Client: The target is cellular retinol-binding protein type II.

Its sequence is: MPADFNGTWEMLSNDNFEDVMKALDIDFATRKIAVHLKQTKVIVQNGDKFETKTLSTFRNYEVNFVIGEEFDEQTKGLDNRTVKTLVKWDGDKLVCVQKGEKENRGWKQWIEGDLLHLEIHCQDKVCHQVFKKKN

The starting nanobody is: QVQLQESGGGLVQAGGSLRLSCAASGSIDSLVMIGWYRQAPGKEREQVAGITFGGITAYADSVKGRFTISRDNDTVYLQMNSLKPEDTAVYYCAALRKEDFFKPNGFSYWGQGTQVTVSS

Co-folded model of the target and the binder:
């Protein structure tokens, strides 16, 4: 049974986000401010089709994907790059590879109870975010 | 459409102080941050300080403790104390739109610059 990511998820923690932003060449003042921003994820999952939104005070980011189908992702509202993105199941976890300028870019996402875990990586840096499902 | 106008540059002796001003006008509600950059002759432009409209500030290590950024309405100030010859540069005010917050080199509105010269 694939994991059920449907819902609205509010950020509880955001470990090591500055290092990943630095690997993505985000300006220092922006990084110092961004580590304090709370984010909300809204996910609509229908089979292998995902519609995702990441919401915050200063920016929103939307990405839609189909498991197993590589696509060109424009990271507008984030680092503003073009990457070739592929999301696959690894057991009950989503694993994403984002091929482009930056080495070892991607993320992994999974559920533990009412917590959504997101690991974001770029180069040798890993950020771990935890979200709680909004009732 | 945002317009930025710097003022307050000039010549000052080492150890002295200057206050730079950046008046912003236009579509201000679209902005999240105003910052100061500087560029010395033959060097890359570098970010000096930034302030959000909510009052959160950030500083480059090279100016921490000597420079203070502040905002009063649509005007952002950079108070520069204990100036050193190494602070000599053209100082630019720049503005970041909310939609560009995470974008590398995302500051898209720039003033014309004001010269600061610190003599030894």
């Amino acid at each position: 049974m694939p994991a059920d990511f449907n819902g609205t998820w509010e950020m509880l923690s955001n470990d090591n986000f500055e290092d990943v932003m630095k690997a993505l060449d985000i300006d220092f003042a922006t990084r110092k401010i961004a580590v304090h921003l709370k984010q909300t994820k809204v996910i609509v999952q229908n089979g292998d089709k995902f519609e995702t939104k990441t919401l915050s005070t200063f920016r929103n980011y939307e990405v839609n994907f189909v498991i197993g189908e590589e696509f060109d992702e424009q990271t507008k509202g984030l680092d503003n790059r073009t990457v070739k993105t592929l999301v696959k199941w690894d057991g009950d976890k989503l694993v994403c590879v984002q091929k482009g300028e930056k080495e070892n870019r991607g993320w992994k996402q999974w559920i533990e109870g009412d917590l959504l875990h997101l690991e974001i990586h770029c180069q040798d840096k890993v950020c771990h975010q935890v979200f709680k499902k909004k009732n | 459409q945002v317009q930025l106008q710097e003022s307050g540059g000039g010549l000052v002796q080492a150890g002295g102080s200057l206050r730079l001003s950046c008046a912003a006008s236009g579509s201000i509600d679209s902005l999240v941050m105003i910052g100061w950059y500087r560029q010395a002759p033959g060097k890359e432009r570098e970010q000096v300080a930034g302030i959000t409209f909510g009052g959160i500030t950030a500083y480059a290590d090279s100016v921490k403790g000597r420079f203070t950024i502040s905002r009063d309405n649509d005007t952002v100030y950079l108070q520069m104390n204990s100036l050193k010859p190494e602070d000599t540069a053209v100082y630019y005010c720049a503005a970041l739109r909310k939609e560009d917050f995470f974008k590398p080199n995302g500051f898209s509105y720039w003033g014309q610059g004001t010269q600061v010269t610190v003599s030894s």

Consultant: The structures and binding effects here are all computed predictions, so experiments could show something different.

Client: Numbering sequentially along each chain, what does Phe102→Leu in the binder's CDR3 do?

Consultant: It is predicted to improve binding. Phe102 lies against the target's Phe17, Met21, Ala34 and Leu78. Leucine keeps Leu78 and trades the others for Ile26, while the binder's Gln47 gains a hydrogen bond to the backbone of target Phe28. A smaller hydrophobic side chain may let the loop settle more comfortably. The change is carried forward.

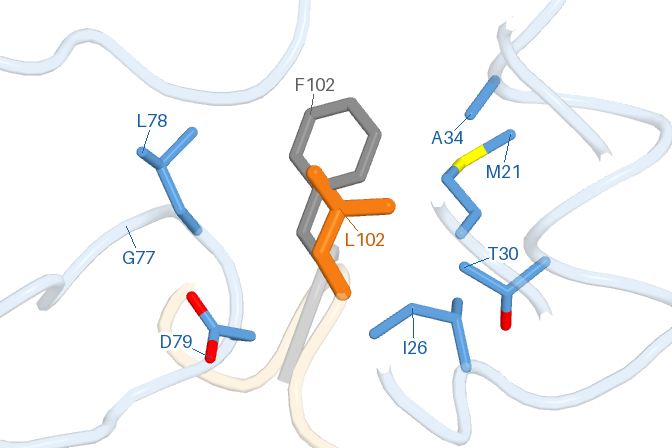
Phe102→Leu, with the old side chain gray, the new one orange and target residues blue, including Met21, Ile26, Ala34 and Leu78. Only one of the repeated predictions is pictured each time, with dashes for its possible hydrogen bonds; a bond that most other predictions lack is treated as absent in the text.

Client: What about Leu96→Lys, also in CDR3?

Consultant: This design is predicted to bind more tightly and becomes the best design so far. Leu96 only grazes target Thr30, whereas lysine hydrogen-bonds to it and forms a salt bridge with target Asp27. The binder's Gln47 also gains a hydrogen bond to Asp27. A long, positively charged side chain seems to suit this polar, acidic spot.

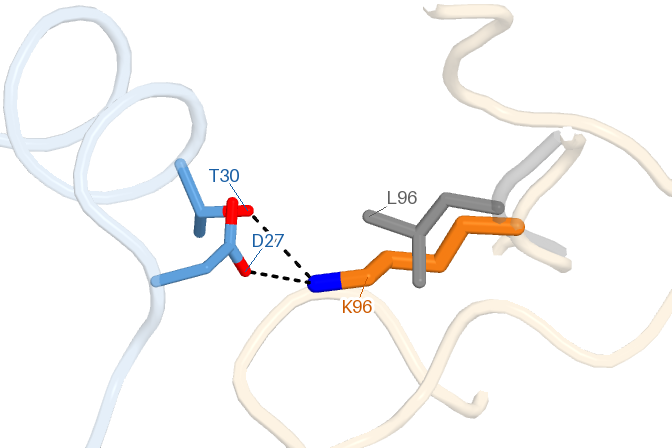
Leu96→Lys beside target Asp27 and Thr30.

Client: And Lys98→Arg in the same loop?

Consultant: Predicted binding is about the same, so Lys98 stays. Lysine brushes target Phe58, and arginine brushes both Thr57 and Phe58. The charge is preserved and no firm contact appears.

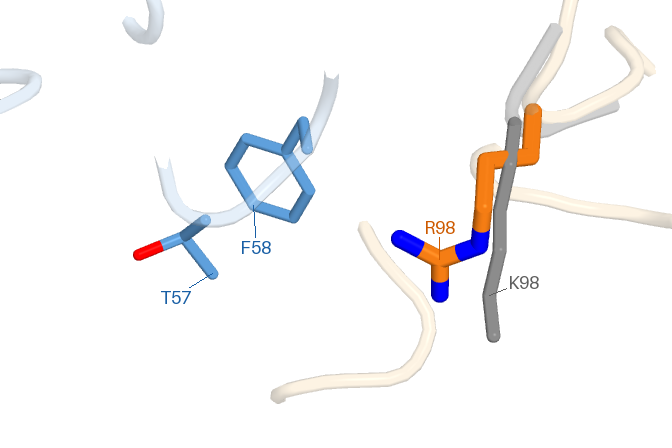
Lys98→Arg near target Thr57 and Phe58.

Client: How does Tyr59→Phe in CDR2 fare?

Consultant: It makes no clear difference to predicted binding and is not kept. Either ring makes only marginal contact with target Phe28, which suggests the hydroxyl contributes little to the interface.

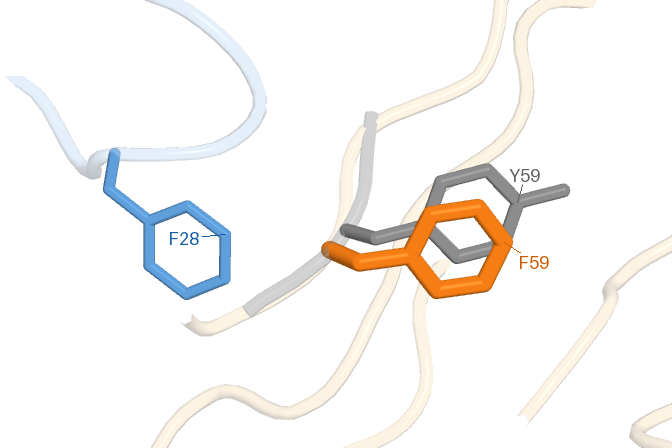
Tyr59→Phe with target Phe28.

Client: What happens with Glu99→Leu in CDR3?

Consultant: The complex is predicted to be about as stable as before. Glutamate skims target Gly77, and leucine skims Gly77 and Arg59, apparently finding no hydrophobic surface to bury itself against. Glu99 remains.

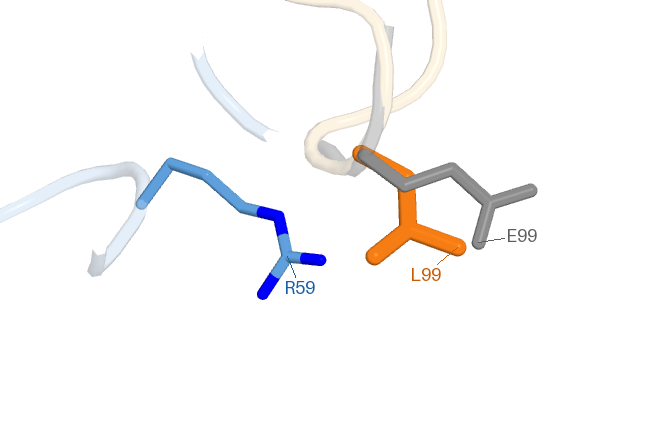
Glu99→Leu near target Arg59.

Client: And Phe101→Leu, further along CDR3?

Consultant: That design is a poorer predicted binder. The phenylalanine ring rests against the target's helix residues Thr30, Ile33 and Ala34 and its loop residues Leu37 and Phe58. Leucine retains only Thr30 and Phe58. Although hydrophobic, it seems too small to span this patch, and Phe101 stays.

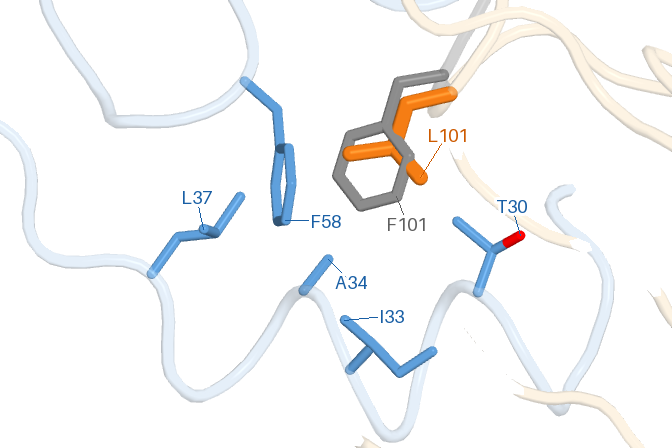
Phe101→Leu among target Thr30, Ile33, Ala34, Leu37 and Phe58.

Client: What about Phe101→Val together with Phe107→Met, both in CDR3?

Consultant: The pair is predicted to destabilize the complex greatly and is dropped. Val101 loses all of the ring's contacts and meets target Arg59 instead, and the binder's Lys103 comes away from target Asn80. At binder position 107, either side chain only grazes target Asp27. Lost packing at 101 is the likely cause, in line with the leucine result, but the two changes are not separated.

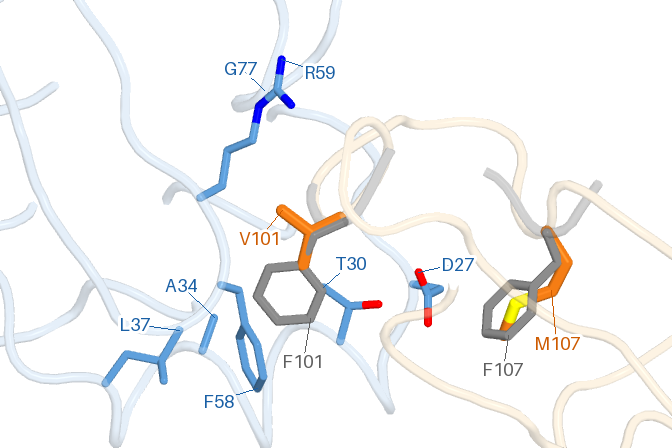
Phe101→Val and Phe107→Met, with target residues including Asp27, Thr30, Leu37, Phe58 and Arg59.

Client: How about Val32→Ala in CDR1 with Thr52→Ser in CDR2?

Consultant: Together they are predicted to stabilize the complex, and both are kept. The smaller side chains retain their target partners, Phe58 for position 32 and Ile33 for position 52, and the binder's Ile56 now reaches target His36. Removing the branches may allow a closer fit, though neither change can be credited alone.

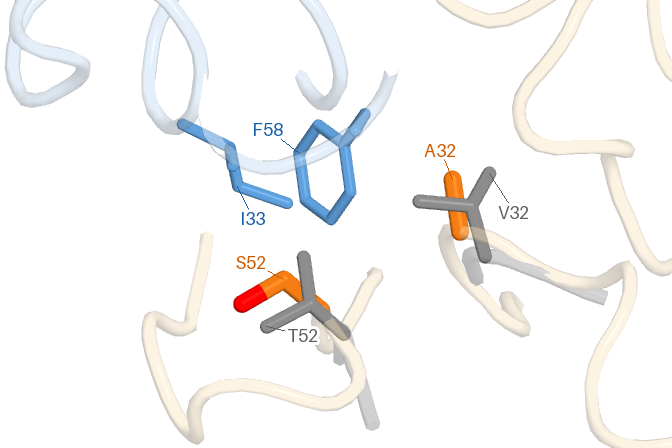
Val32→Ala and Thr52→Ser with target Ile33 and Phe58.

Client: What do Lys96→His and Phe107→Asn do in CDR3?

Consultant: This design is predicted to bind far more weakly than the best design so far. Histidine loses the salt bridge to target Asp27 and the hydrogen bond to Thr30, and Asn107 has only a glancing contact with Asp27. Elsewhere in the binder, Met33 leaves Thr30 and Gln47 loses its hydrogen bond to Asp27, although Tyr37 gains one. Shorter and mostly uncharged, histidine probably cannot stand in for lysine, but Asn107 may share the blame. Neither is kept.

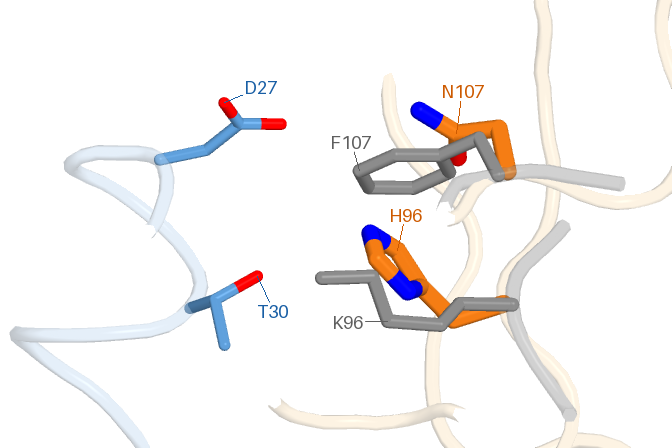
Lys96→His and Phe107→Asn near target Asp27 and Thr30.

Client: What does Lys98→Arg do now that the binder has Ala32 and Ser52?

Consultant: Again, predicted binding hardly moves. Lysine now sits against target Phe58, and arginine exchanges that for a hydrogen bond to the backbone of target Thr57. The trade appears even, so Lys98 stays.

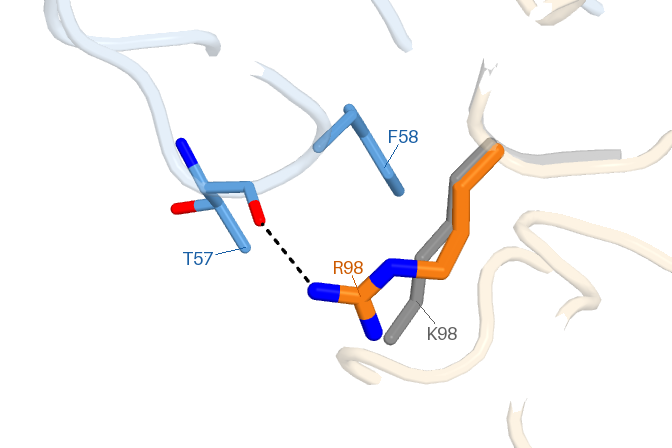
Lys98→Arg alongside target Thr57 and Phe58.

Client: And Ile51→Leu in CDR2?

Consultant: It is neither a better nor a poorer predicted binder. Both isomers scarcely reach target Ile33, so moving the branch probably matters little to the interface. Ile51 is retained.

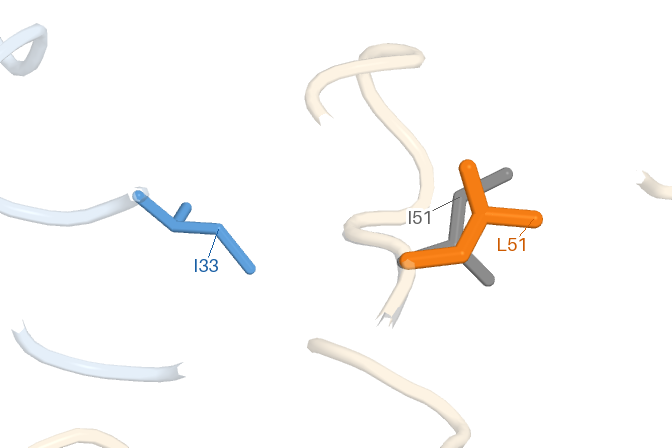
Ile51→Leu near target Ile33.

Client: What about Lys103→Ser in CDR3?

Consultant: Binding is predicted to stay much the same, and Lys103 remains. Lysine leans on target Asn80, while serine shows a backbone-to-backbone hydrogen bond with target Leu78. That bond needs no particular side chain, and lysine makes it too in the starting design. The binder's Glu99 also gains contact with target Arg59, without a net benefit.

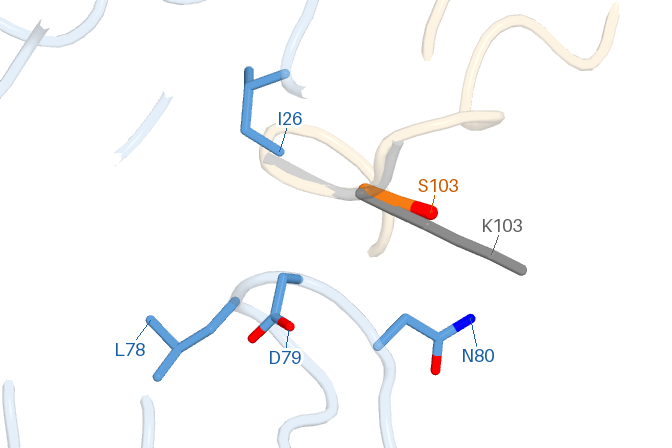
Lys103→Ser with target Ile26, Leu78, Asp79 and Asn80.

Client: How does Ser52→Thr in CDR2 fare with Lys96→His in CDR3?

Consultant: The combination is predicted to impair binding severely and is discarded. Threonine contacts target Ile33 just as serine does, but histidine again gives up the bonds to target Asp27 and Thr30. The binder's Gln47 loses its hydrogen bond to Asp27, and its Ile56 leaves target His36. Both designs with His96 fare badly, which points to the loss of lysine, although neither isolates it.

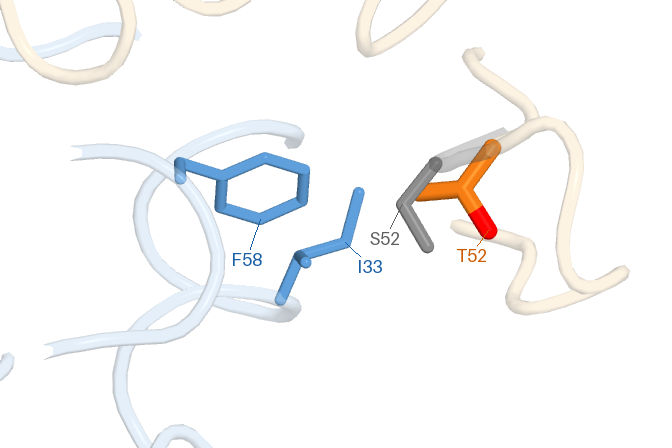
Ser52→Thr with target Ile33 and Phe58.

Client: What happens with Glu99→Ser in CDR3?

Consultant: The predicted stability of the complex is essentially unchanged. Glu99 hydrogen-bonds to target Arg59 through its own backbone, whereas serine just skims target Gly77. With leucine also neutral here, the acidic side chain seems dispensable, but Glu99 stays.

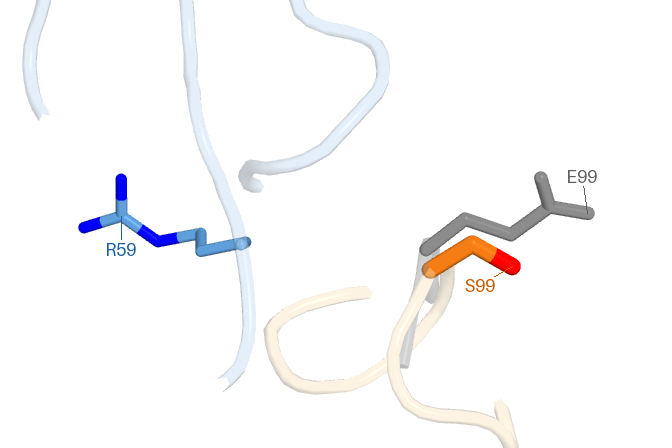
Glu99→Ser near target Arg59.

Client: And Gly55→Asp in CDR2?

Consultant: This is a better predicted binder and becomes the best design so far. Neither glycine nor aspartate has a lasting contact with the target, so direct contacts do not explain the result. The binder's nearby Ser52 gains contact with target Phe58, which could reflect a shift in the loop.

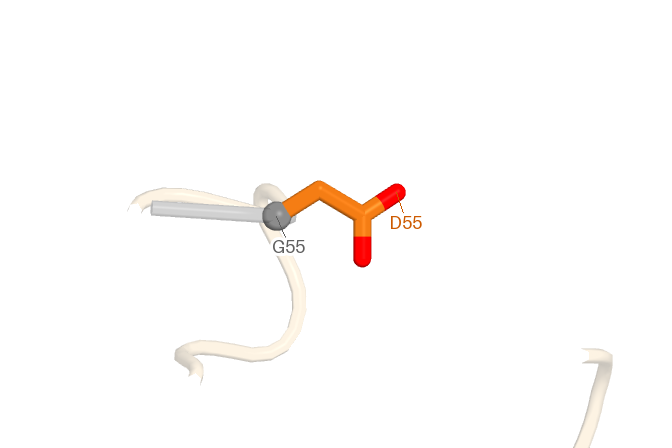
Gly55→Asp, with no target residue close enough to be drawn.

Client: What does Phe107→Tyr do in CDR3?

Consultant: It is predicted to bind about equally well, so Phe107 stays. Phenylalanine lightly touches target Asp27 and Thr30, while tyrosine lies against Asp27 and hydrogen-bonds to it. Meanwhile the binder's Ser52 loses target Phe58, perhaps offsetting the new bond.

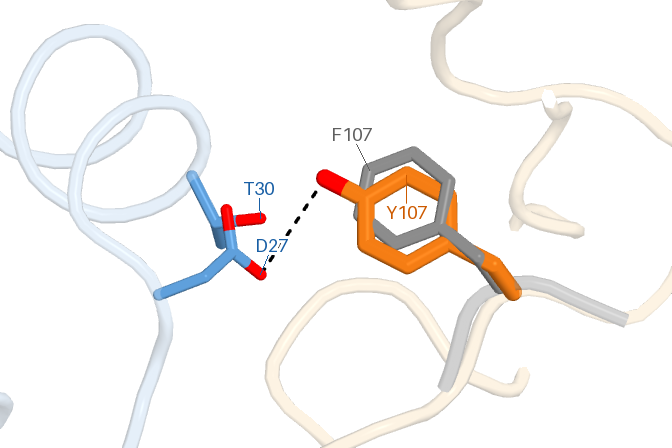
Phe107→Tyr beside target Asp27 and Thr30.

Client: Which design is best overall?

Consultant: The one carrying Val32→Ala, Thr52→Ser, Gly55→Asp, Leu96→Lys and Phe102→Leu. It is predicted to bind far more tightly than the starting nanobody, and its interface is modelled with confidence.

Its sequence is: QVQLQESGGGLVQAGGSLRLSCAASGSIDSLAMIGWYRQAPGKEREQVAGISFGDITAYADSVKGRFTISRDNDTVYLQMNSLKPEDTAVYYCAAKRKEDFLKPNGFSYWGQGTQVTVSS

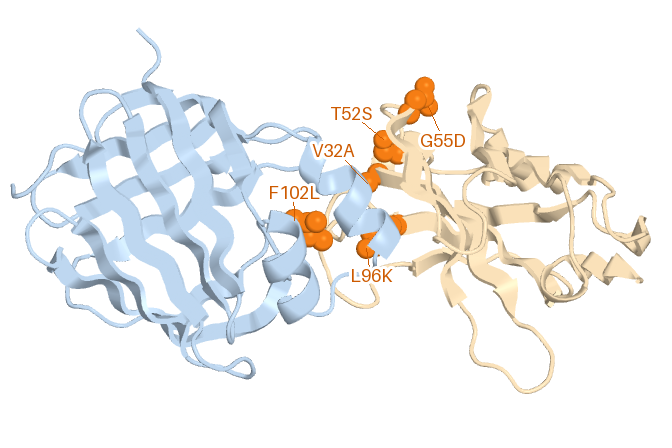
The whole final complex, with the target pale blue, the binder pale orange and the side chains that differ from the start as orange spheres.

Client: So what does this target want from a binder?

Consultant: The predictions favor two anchors in CDR3: a large aromatic ring at 101, spanning target Thr30, Ile33, Ala34, Leu37 and Phe58, and a long, positive lysine at 96, paired with target Asp27 and Thr30. Around them, the binder's Met33, Ile56 and Ala58 and its framework residues Gln47 and Ala60 cover the target helix from Phe28 to His36, and binder Pro104 rests on target Asp25 and Asp79.

They also favor modest size elsewhere, with leucine at 102 against target Leu78, and Ala32 with Ser52 against target Phe58 and Ile33. Aspartate at 55 is favored without any direct contact. The single changes tried at binder positions 51, 59, 98, 99, 103 and 107 make little predicted difference, even when they add a hydrogen bond. What the predictions argue against is shrinking Phe101 and, judging from the paired changes, replacing Lys96 with a shorter, mostly uncharged side chain.